The starting design was a 72-residue helical minibinder that had no reliably predicted position on its target, a eukaryotic ribosomal protein eL8/eL30/eS12/Gadd45 domain-containing protein. Every structure and every effect on binding described here was computed, not measured.

Target sequence: MAPKKSTKTTDSINAKLALTIKSGKVTLGYKSTLKTLRSGKAKLVIIAGNTPPLRKSELEYYSMLAKCAVHHFSGNNIELGTACGKLFMCSTMAILDAGDSDILSTNVS

Starting binder sequence: SEKERNAINLINMLRSLVEEVKGLSEEEKREKREYIELVLDGYIDEIELMDKDSAYYREAMELYEEAKRELQ

Co-folded model of the target and the binder:
């Protein structure tokens, strides 16, 4: 029930997310993410694990149309917000500019 | 229920945000305005997933609007 060392990748992505928020450009929220996808500015979409299945499918579909990569975050919307190092809650975010982080390079590779 | 727990967590986090913004100086508010507005954009989408007839929805919307007013 209590896996001890099974998710070190989550810690790595959490640090990259925090740096991206601090040094780059992101949008938070479902509506803002869709607008960013429509405008072609989104480089990566991150979807929290507890996102309703219909909304998840819609985001995947619009990301595919926009040729934007999708990362399925293993945690819920609270954990995604916490991973960004701030007191907020977020089910969906789009990265427009990775800033100083290599989050786009790691996810693409 | 998990939906009820999620709503309570959201409200508590919004309360913490309002308290944080109230504690900022006018200069700090100007410096952090764009970031806090970005954070609020995330919250409003989570609030919109709530049952709009719920007392939780009304509480969350009031806190959201309070944070926006404090930021001004």
């Amino acid at each position: 029930m209590a896996p001890k060392k099974s998710t070190k990748t989550t810690d790595s992505i959490n640090a990259k997310l925090a740096l991206t928020i601090k040094s780059g450009k992101v949008t938070l929220g479902y509506k803002s993410t869709l607008k960013t996808l429509r405008s072609g500015k989104a480089k990566l979409v991150i979807i929290a694990g507890n996102t309703p299945p219909l909304r998840k499918s819609e985001l995947e579909y619009y990301s595919m149309l926009a040729k934007c990569a999708v990362h399925h975050f293993s945690g819920n919307n609270i954990e995604l917000g916490t991973a960004c190092g701030k007191l907020f809650m977020c089910s969906t975010m789009a990265i427009l500019d990775a800033g100083d982080s290599d989050i786009l390079s790691t996810n693409v590779s | 229920s998990e939906k009820e727990r999620n709503a309570i967590n959201l409200i508590n986090m919004l309360r913490s945000l309002v308290e944080e913004v109230k504690g900022l100086s006018e200069e700090e508010k100007r410096e952090k305005r764009e970031y806090i507005e970005l954070v609020l954009d995330g919250y409003i989408d989570e609030i919109e997933l709530m049952d709009k007839d719920s007392a939780y929805y009304r509480e969350a919307m009031e806190l959201y609007e309070e944070a926006k007013r404090e930021l001004q």

## Mutant 1: E46M

E46M, in the binder's second helix, was predicted to be harmful. It exchanged a carboxylate for a flexible hydrophobic side chain, but neither design docked convincingly, so no contact could explain the loss.

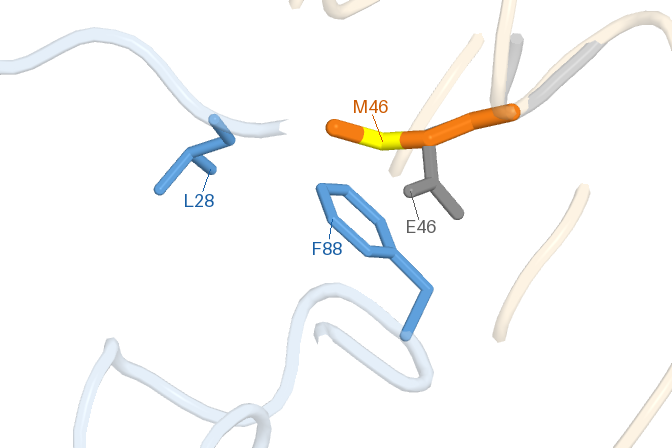
E46M near target Leu28 and Phe88, with the old binder laid onto the new pose, the old side chain gray, the new one orange and target residues blue. Dashes in these pictures mark polar contacts in a single prediction; the text goes by what most predictions agree on, which may be fewer bonds.

## Mutant 2: E20I

With E20I in the first helix, the design was predicted to bind worse. Isoleucine removed a charge and added a branched hydrophobic group. The placement remained uncertain, leaving the cause open.

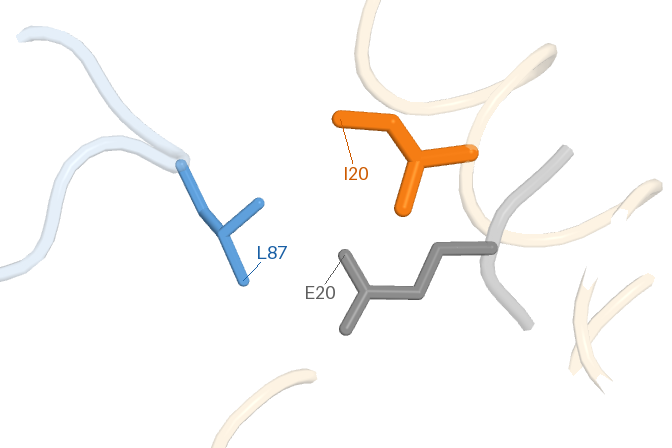
E20I beside target Leu87.

## Mutant 3: Y43V

Y43V, in the second helix, was expected to give a stronger binder and became the reference. The binder now settled into a defined position, with Val43 only grazing target Met89. So slight a contact suggested that the gain came from removing an obstructive aromatic ring.

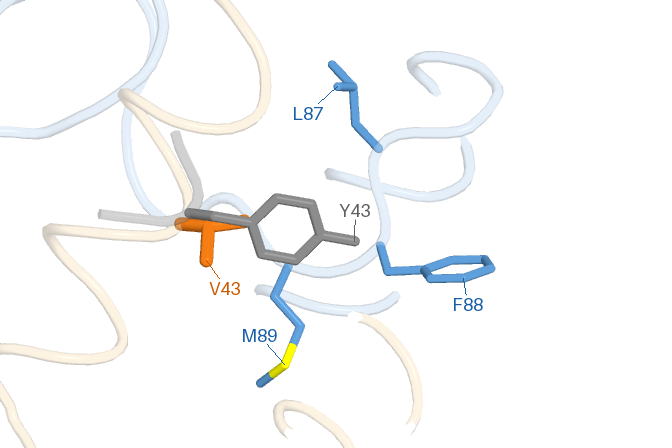
Y43V with target Leu87, Phe88 and Met89.

## Mutant 4: V39I

The second-helix change V39I was predicted to be harmless but no help, and was not kept. Binder Val39 had brushed target Leu28, whereas isoleucine rested against target Phe88. The site apparently had room for the extra carbon without rewarding it.

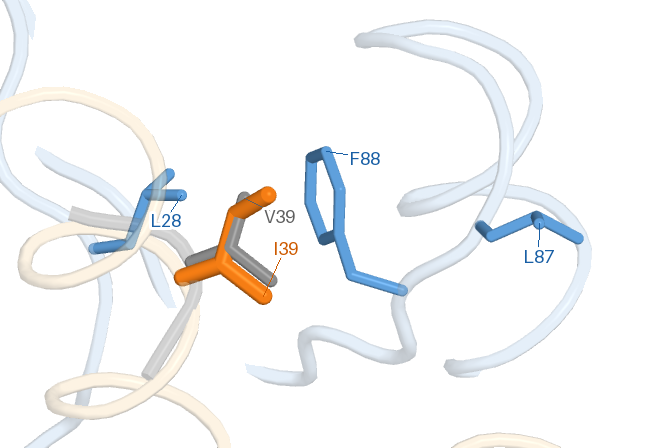
V39I among target Leu28, Leu87 and Phe88.

## Mutant 5: L49Q

A weaker binder was expected from L49Q, late in the second helix. Leucine had lain against target Pro52 and Arg55, and with glutamine the docking became uncertain. A polar amide was probably a poor partner for the proline ring and the arginine's hydrocarbon stem.

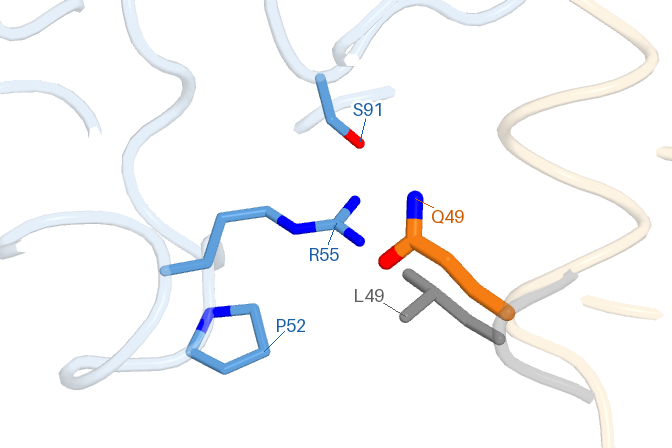
L49Q with target Pro52, Arg55 and Ser91.

## Mutant 6: M13Q and D45N

Together, M13Q in the first helix and D45N in the second were predicted to be very harmful. Binder Met13 had nestled against target Phe88 and Met89. Binder Asp45 had sat against target Gly29 and Tyr30, hydrogen bonding to the Tyr30 backbone, while its own backbone bonded to target Arg55. The double mutant had no dependable placement, and this result alone could not divide the blame.

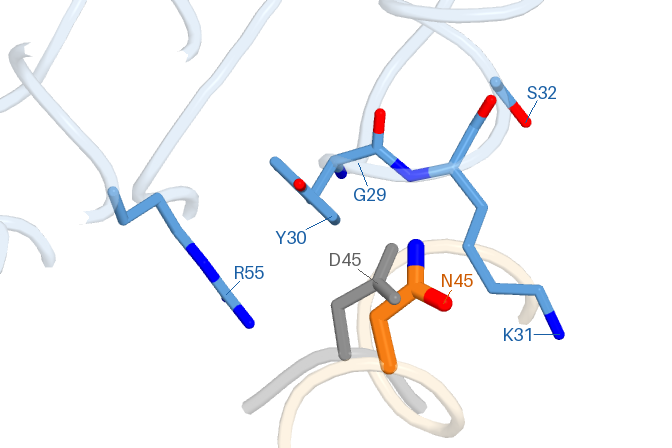
The D45N change of this pair, with target Gly29, Tyr30, Lys31, Ser32 and Arg55.

## Mutant 7: D45N

Carrying D45N alone, the design was predicted to bind far worse. This change was enough to unsettle the docking even with binder Met13 intact. Asparagine nearly matches aspartate in shape, so the negative charge probably mattered, making a stronger hydrogen bond acceptor for the target's Tyr30 backbone and suiting its nearby Lys31 and Arg55.

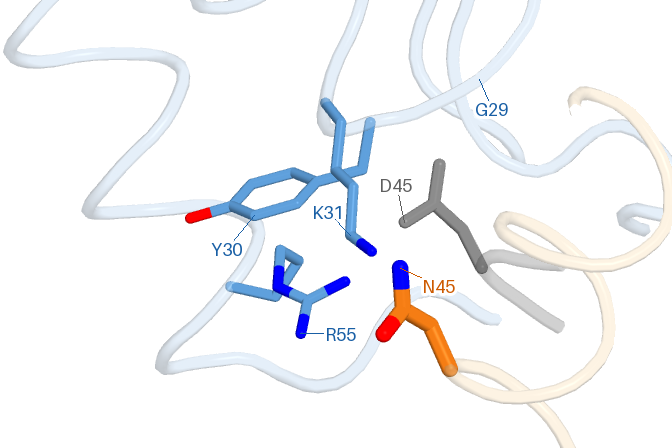
D45N with target Gly29, Tyr30, Lys31 and Arg55.

## Mutant 8: M13W

M13W was predicted to be harmful. Methionine's fit against target Phe88 and Met89 gave way to an ill-defined complex. Tryptophan is also hydrophobic, but its large, rigid ring may have been unable to occupy a space that suited a flexible chain.

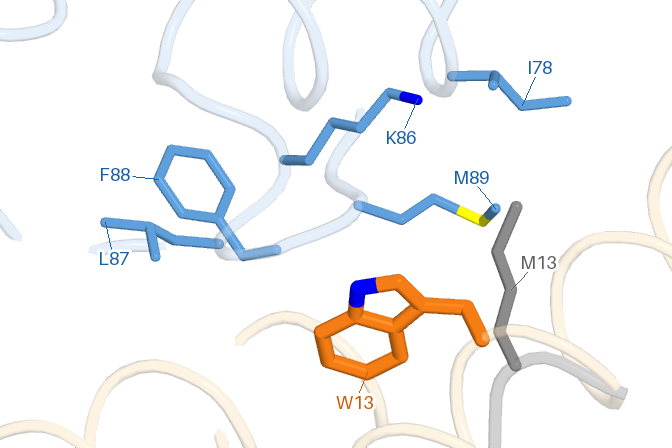
M13W near target Ile78, Lys86, Leu87, Phe88 and Met89.

## Mutant 9: E46N

The E46N mutant was expected to be a much weaker binder. In the reference, binder Glu46 hydrogen bonded to target Asn77 and to both the side chain and backbone of Ser91. Asparagine left no clear binding mode, plausibly because it lacked the reach, the charge or both.

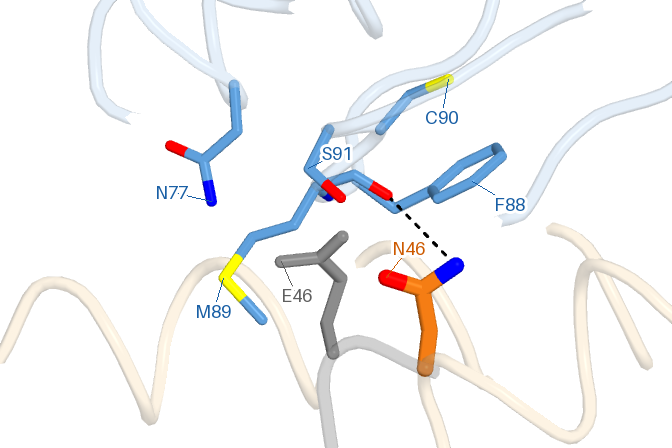
E46N with target Asn77, Phe88, Met89, Cys90 and Ser91.

## Mutant 10: E46Q

With E46Q, the design was predicted to bind far worse. Glutamine preserved the length that had reached target Asn77 and Ser91, yet the placement again became unreliable. Taken with the methionine and asparagine results, this pointed to a need for the carboxylate itself, with its two accepting oxygens.

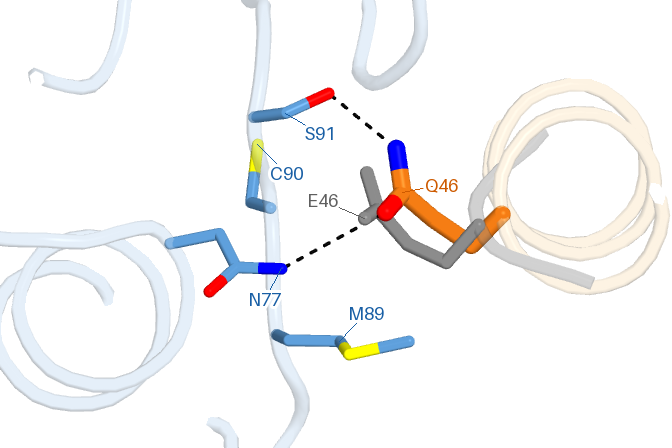
E46Q with target Asn77, Met89, Cys90 and Ser91.

## Mutant 11: E20S

E20S was expected to yield a weaker binder. Binder Glu20 had just reached target Lys86, while serine made no lasting contact. Isoleucine had also fared worse here, so both may have sacrificed a loose charge attraction or glutamate's greater tendency to form a helix.

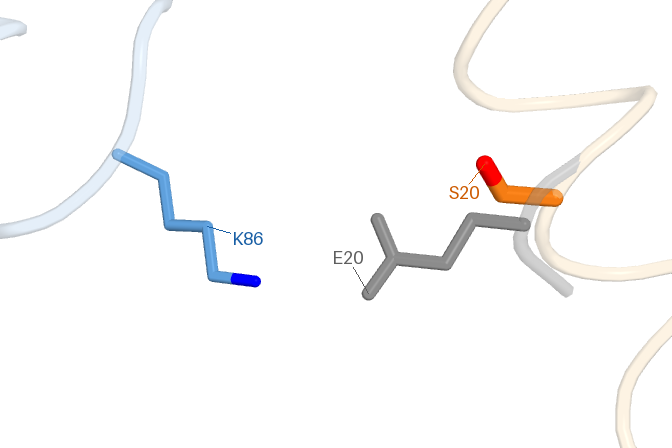
E20S beside target Lys86.

## Mutant 12: N9E

In the first helix, N9E was predicted to be helpful, and it joined Y43V in the reference. Asparagine had skimmed target Ile78 and Met89, whereas glutamate sat firmly against Ile78. Its additional methylene may have supplied the better fit, as no salt bridge appeared.

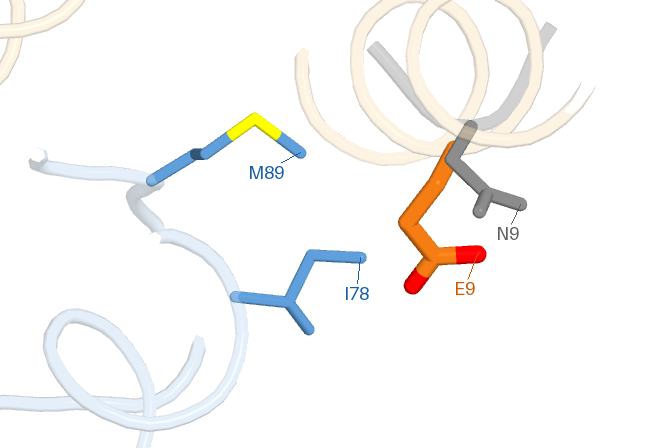
N9E with target Ile78 and Met89.

## Mutant 13: V39S

The V39S mutant was predicted to bind worse than the new reference. Serine still met target Phe88, as valine had, but binder Asp45 lost its packing against target Lys31. Since isoleucine had been tolerated, position 39 seemed to prefer hydrophobic bulk, perhaps to steady the helix along the target.

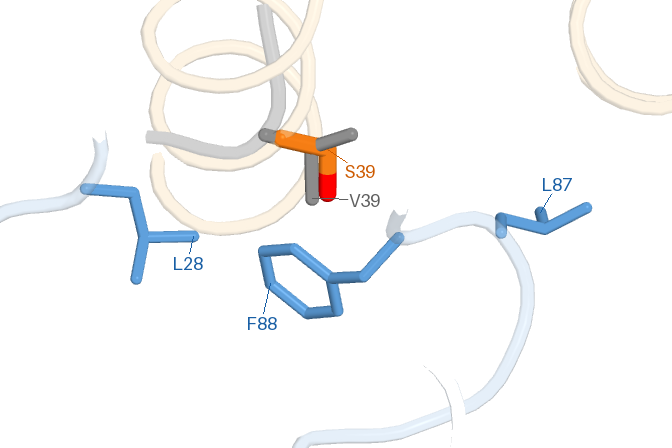
V39S among target Leu28, Leu87 and Phe88.

## Mutant 14: L38M and G42I

Combining L38M and G42I in the second helix was expected to make a much stronger binder, and both were carried forward. Binder Leu38 had lain across target Val26, Thr27 and Leu28, but methionine found no consistent partner. Binder Gly42 had only lightly touched target Leu28, Gly29 and Met89, while isoleucine pressed against Leu28 and Phe88.

Elsewhere, binder Asp45 gained a salt bridge to target Lys31, giving up its packing with Gly29 and its backbone bond to Arg55. Binder Met13 also came away from target Met89. Filling the hydrophobic gap left by glycine was a plausible source of the gain, but neither change was tested alone.

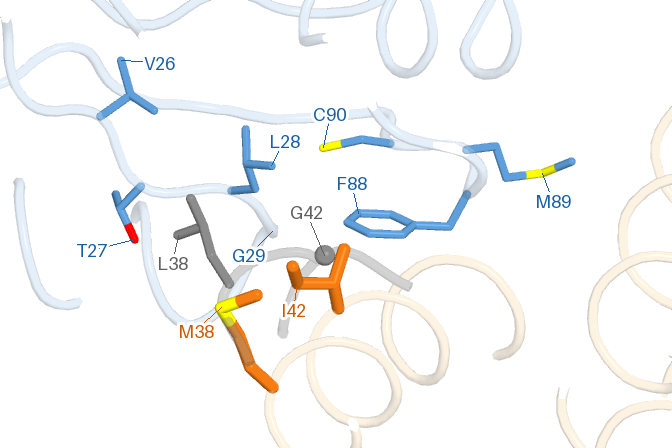
G42I and L38M with target Val26, Thr27, Leu28, Gly29, Phe88, Met89 and Cys90.

## Mutant 15: E19R

E19R, a charge reversal in the first helix, was predicted to be neutral and was not adopted. Neither side chain held a contact with the target, consistent with a position outside the interface.

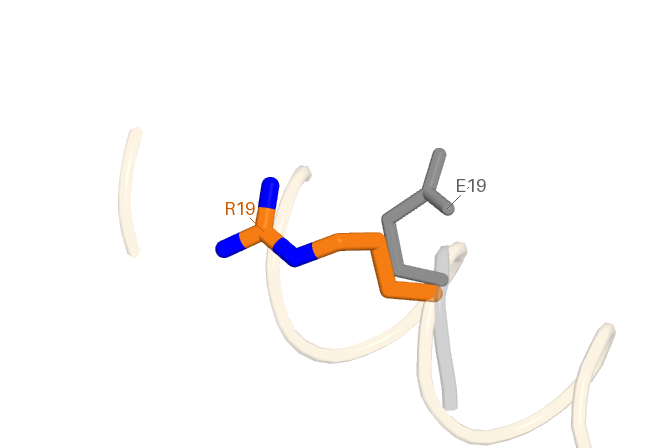
E19R, with no target residue close enough to draw.

## Mutant 16: K52E

With K52E in a binder loop, the design was predicted to bind about as well as the reference, which stayed in place. Neither lysine nor glutamate engaged the target steadily, which probably explained the indifference to charge.

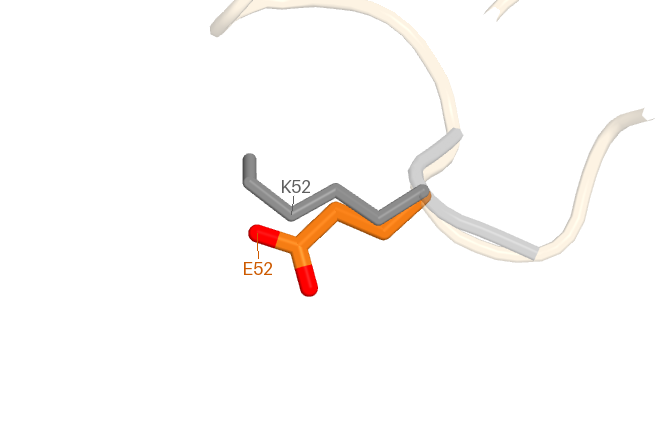
K52E, with no target residue within drawing distance.

## The resulting design

The best design was mutant 14, which carried N9E, L38M, G42I and Y43V. It was predicted to bind far better than the start, through a confidently modelled interface.

Final binder sequence: SEKERNAIELINMLRSLVEEVKGLSEEEKREKREYIEMVLDIVIDEIELMDKDSAYYREAMELYEEAKRELQ

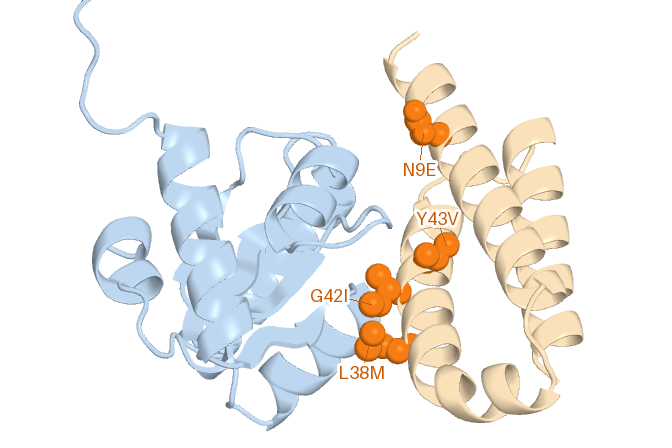
The whole final complex, with the target pale blue, the binder pale orange and the side chains changed from the start as orange spheres.

## What the target wanted

The predictions favored two acidic anchors on the binder's second helix. Asp45 bonded to the backbone of target Tyr30 and Lys31 and paired with the Lys31 charge, while binder Glu46 bonded to target Asn77 and Ser91. Even the matching amides were very costly at these positions.

Around the anchors, the models favored medium-sized hydrophobic side chains. Binder Met13, Val39 and Ile42 gathered around target Phe88, with Ile42, introduced alongside Met38, also covering target Leu28. Binder Leu49 covered target Pro52, and binder Glu9 lay against target Ile78 and Met89. Binder Leu10 met target Met89 and binder Asn6 hydrogen bonded to target Asn77, though neither was varied.

On the binder, the predictions also favored valine over tyrosine at 43 and keeping glutamate at 20. They argued against tryptophan at 13, serine at 39, glutamine at 49 and, above all, losing the charge at 45 or 46.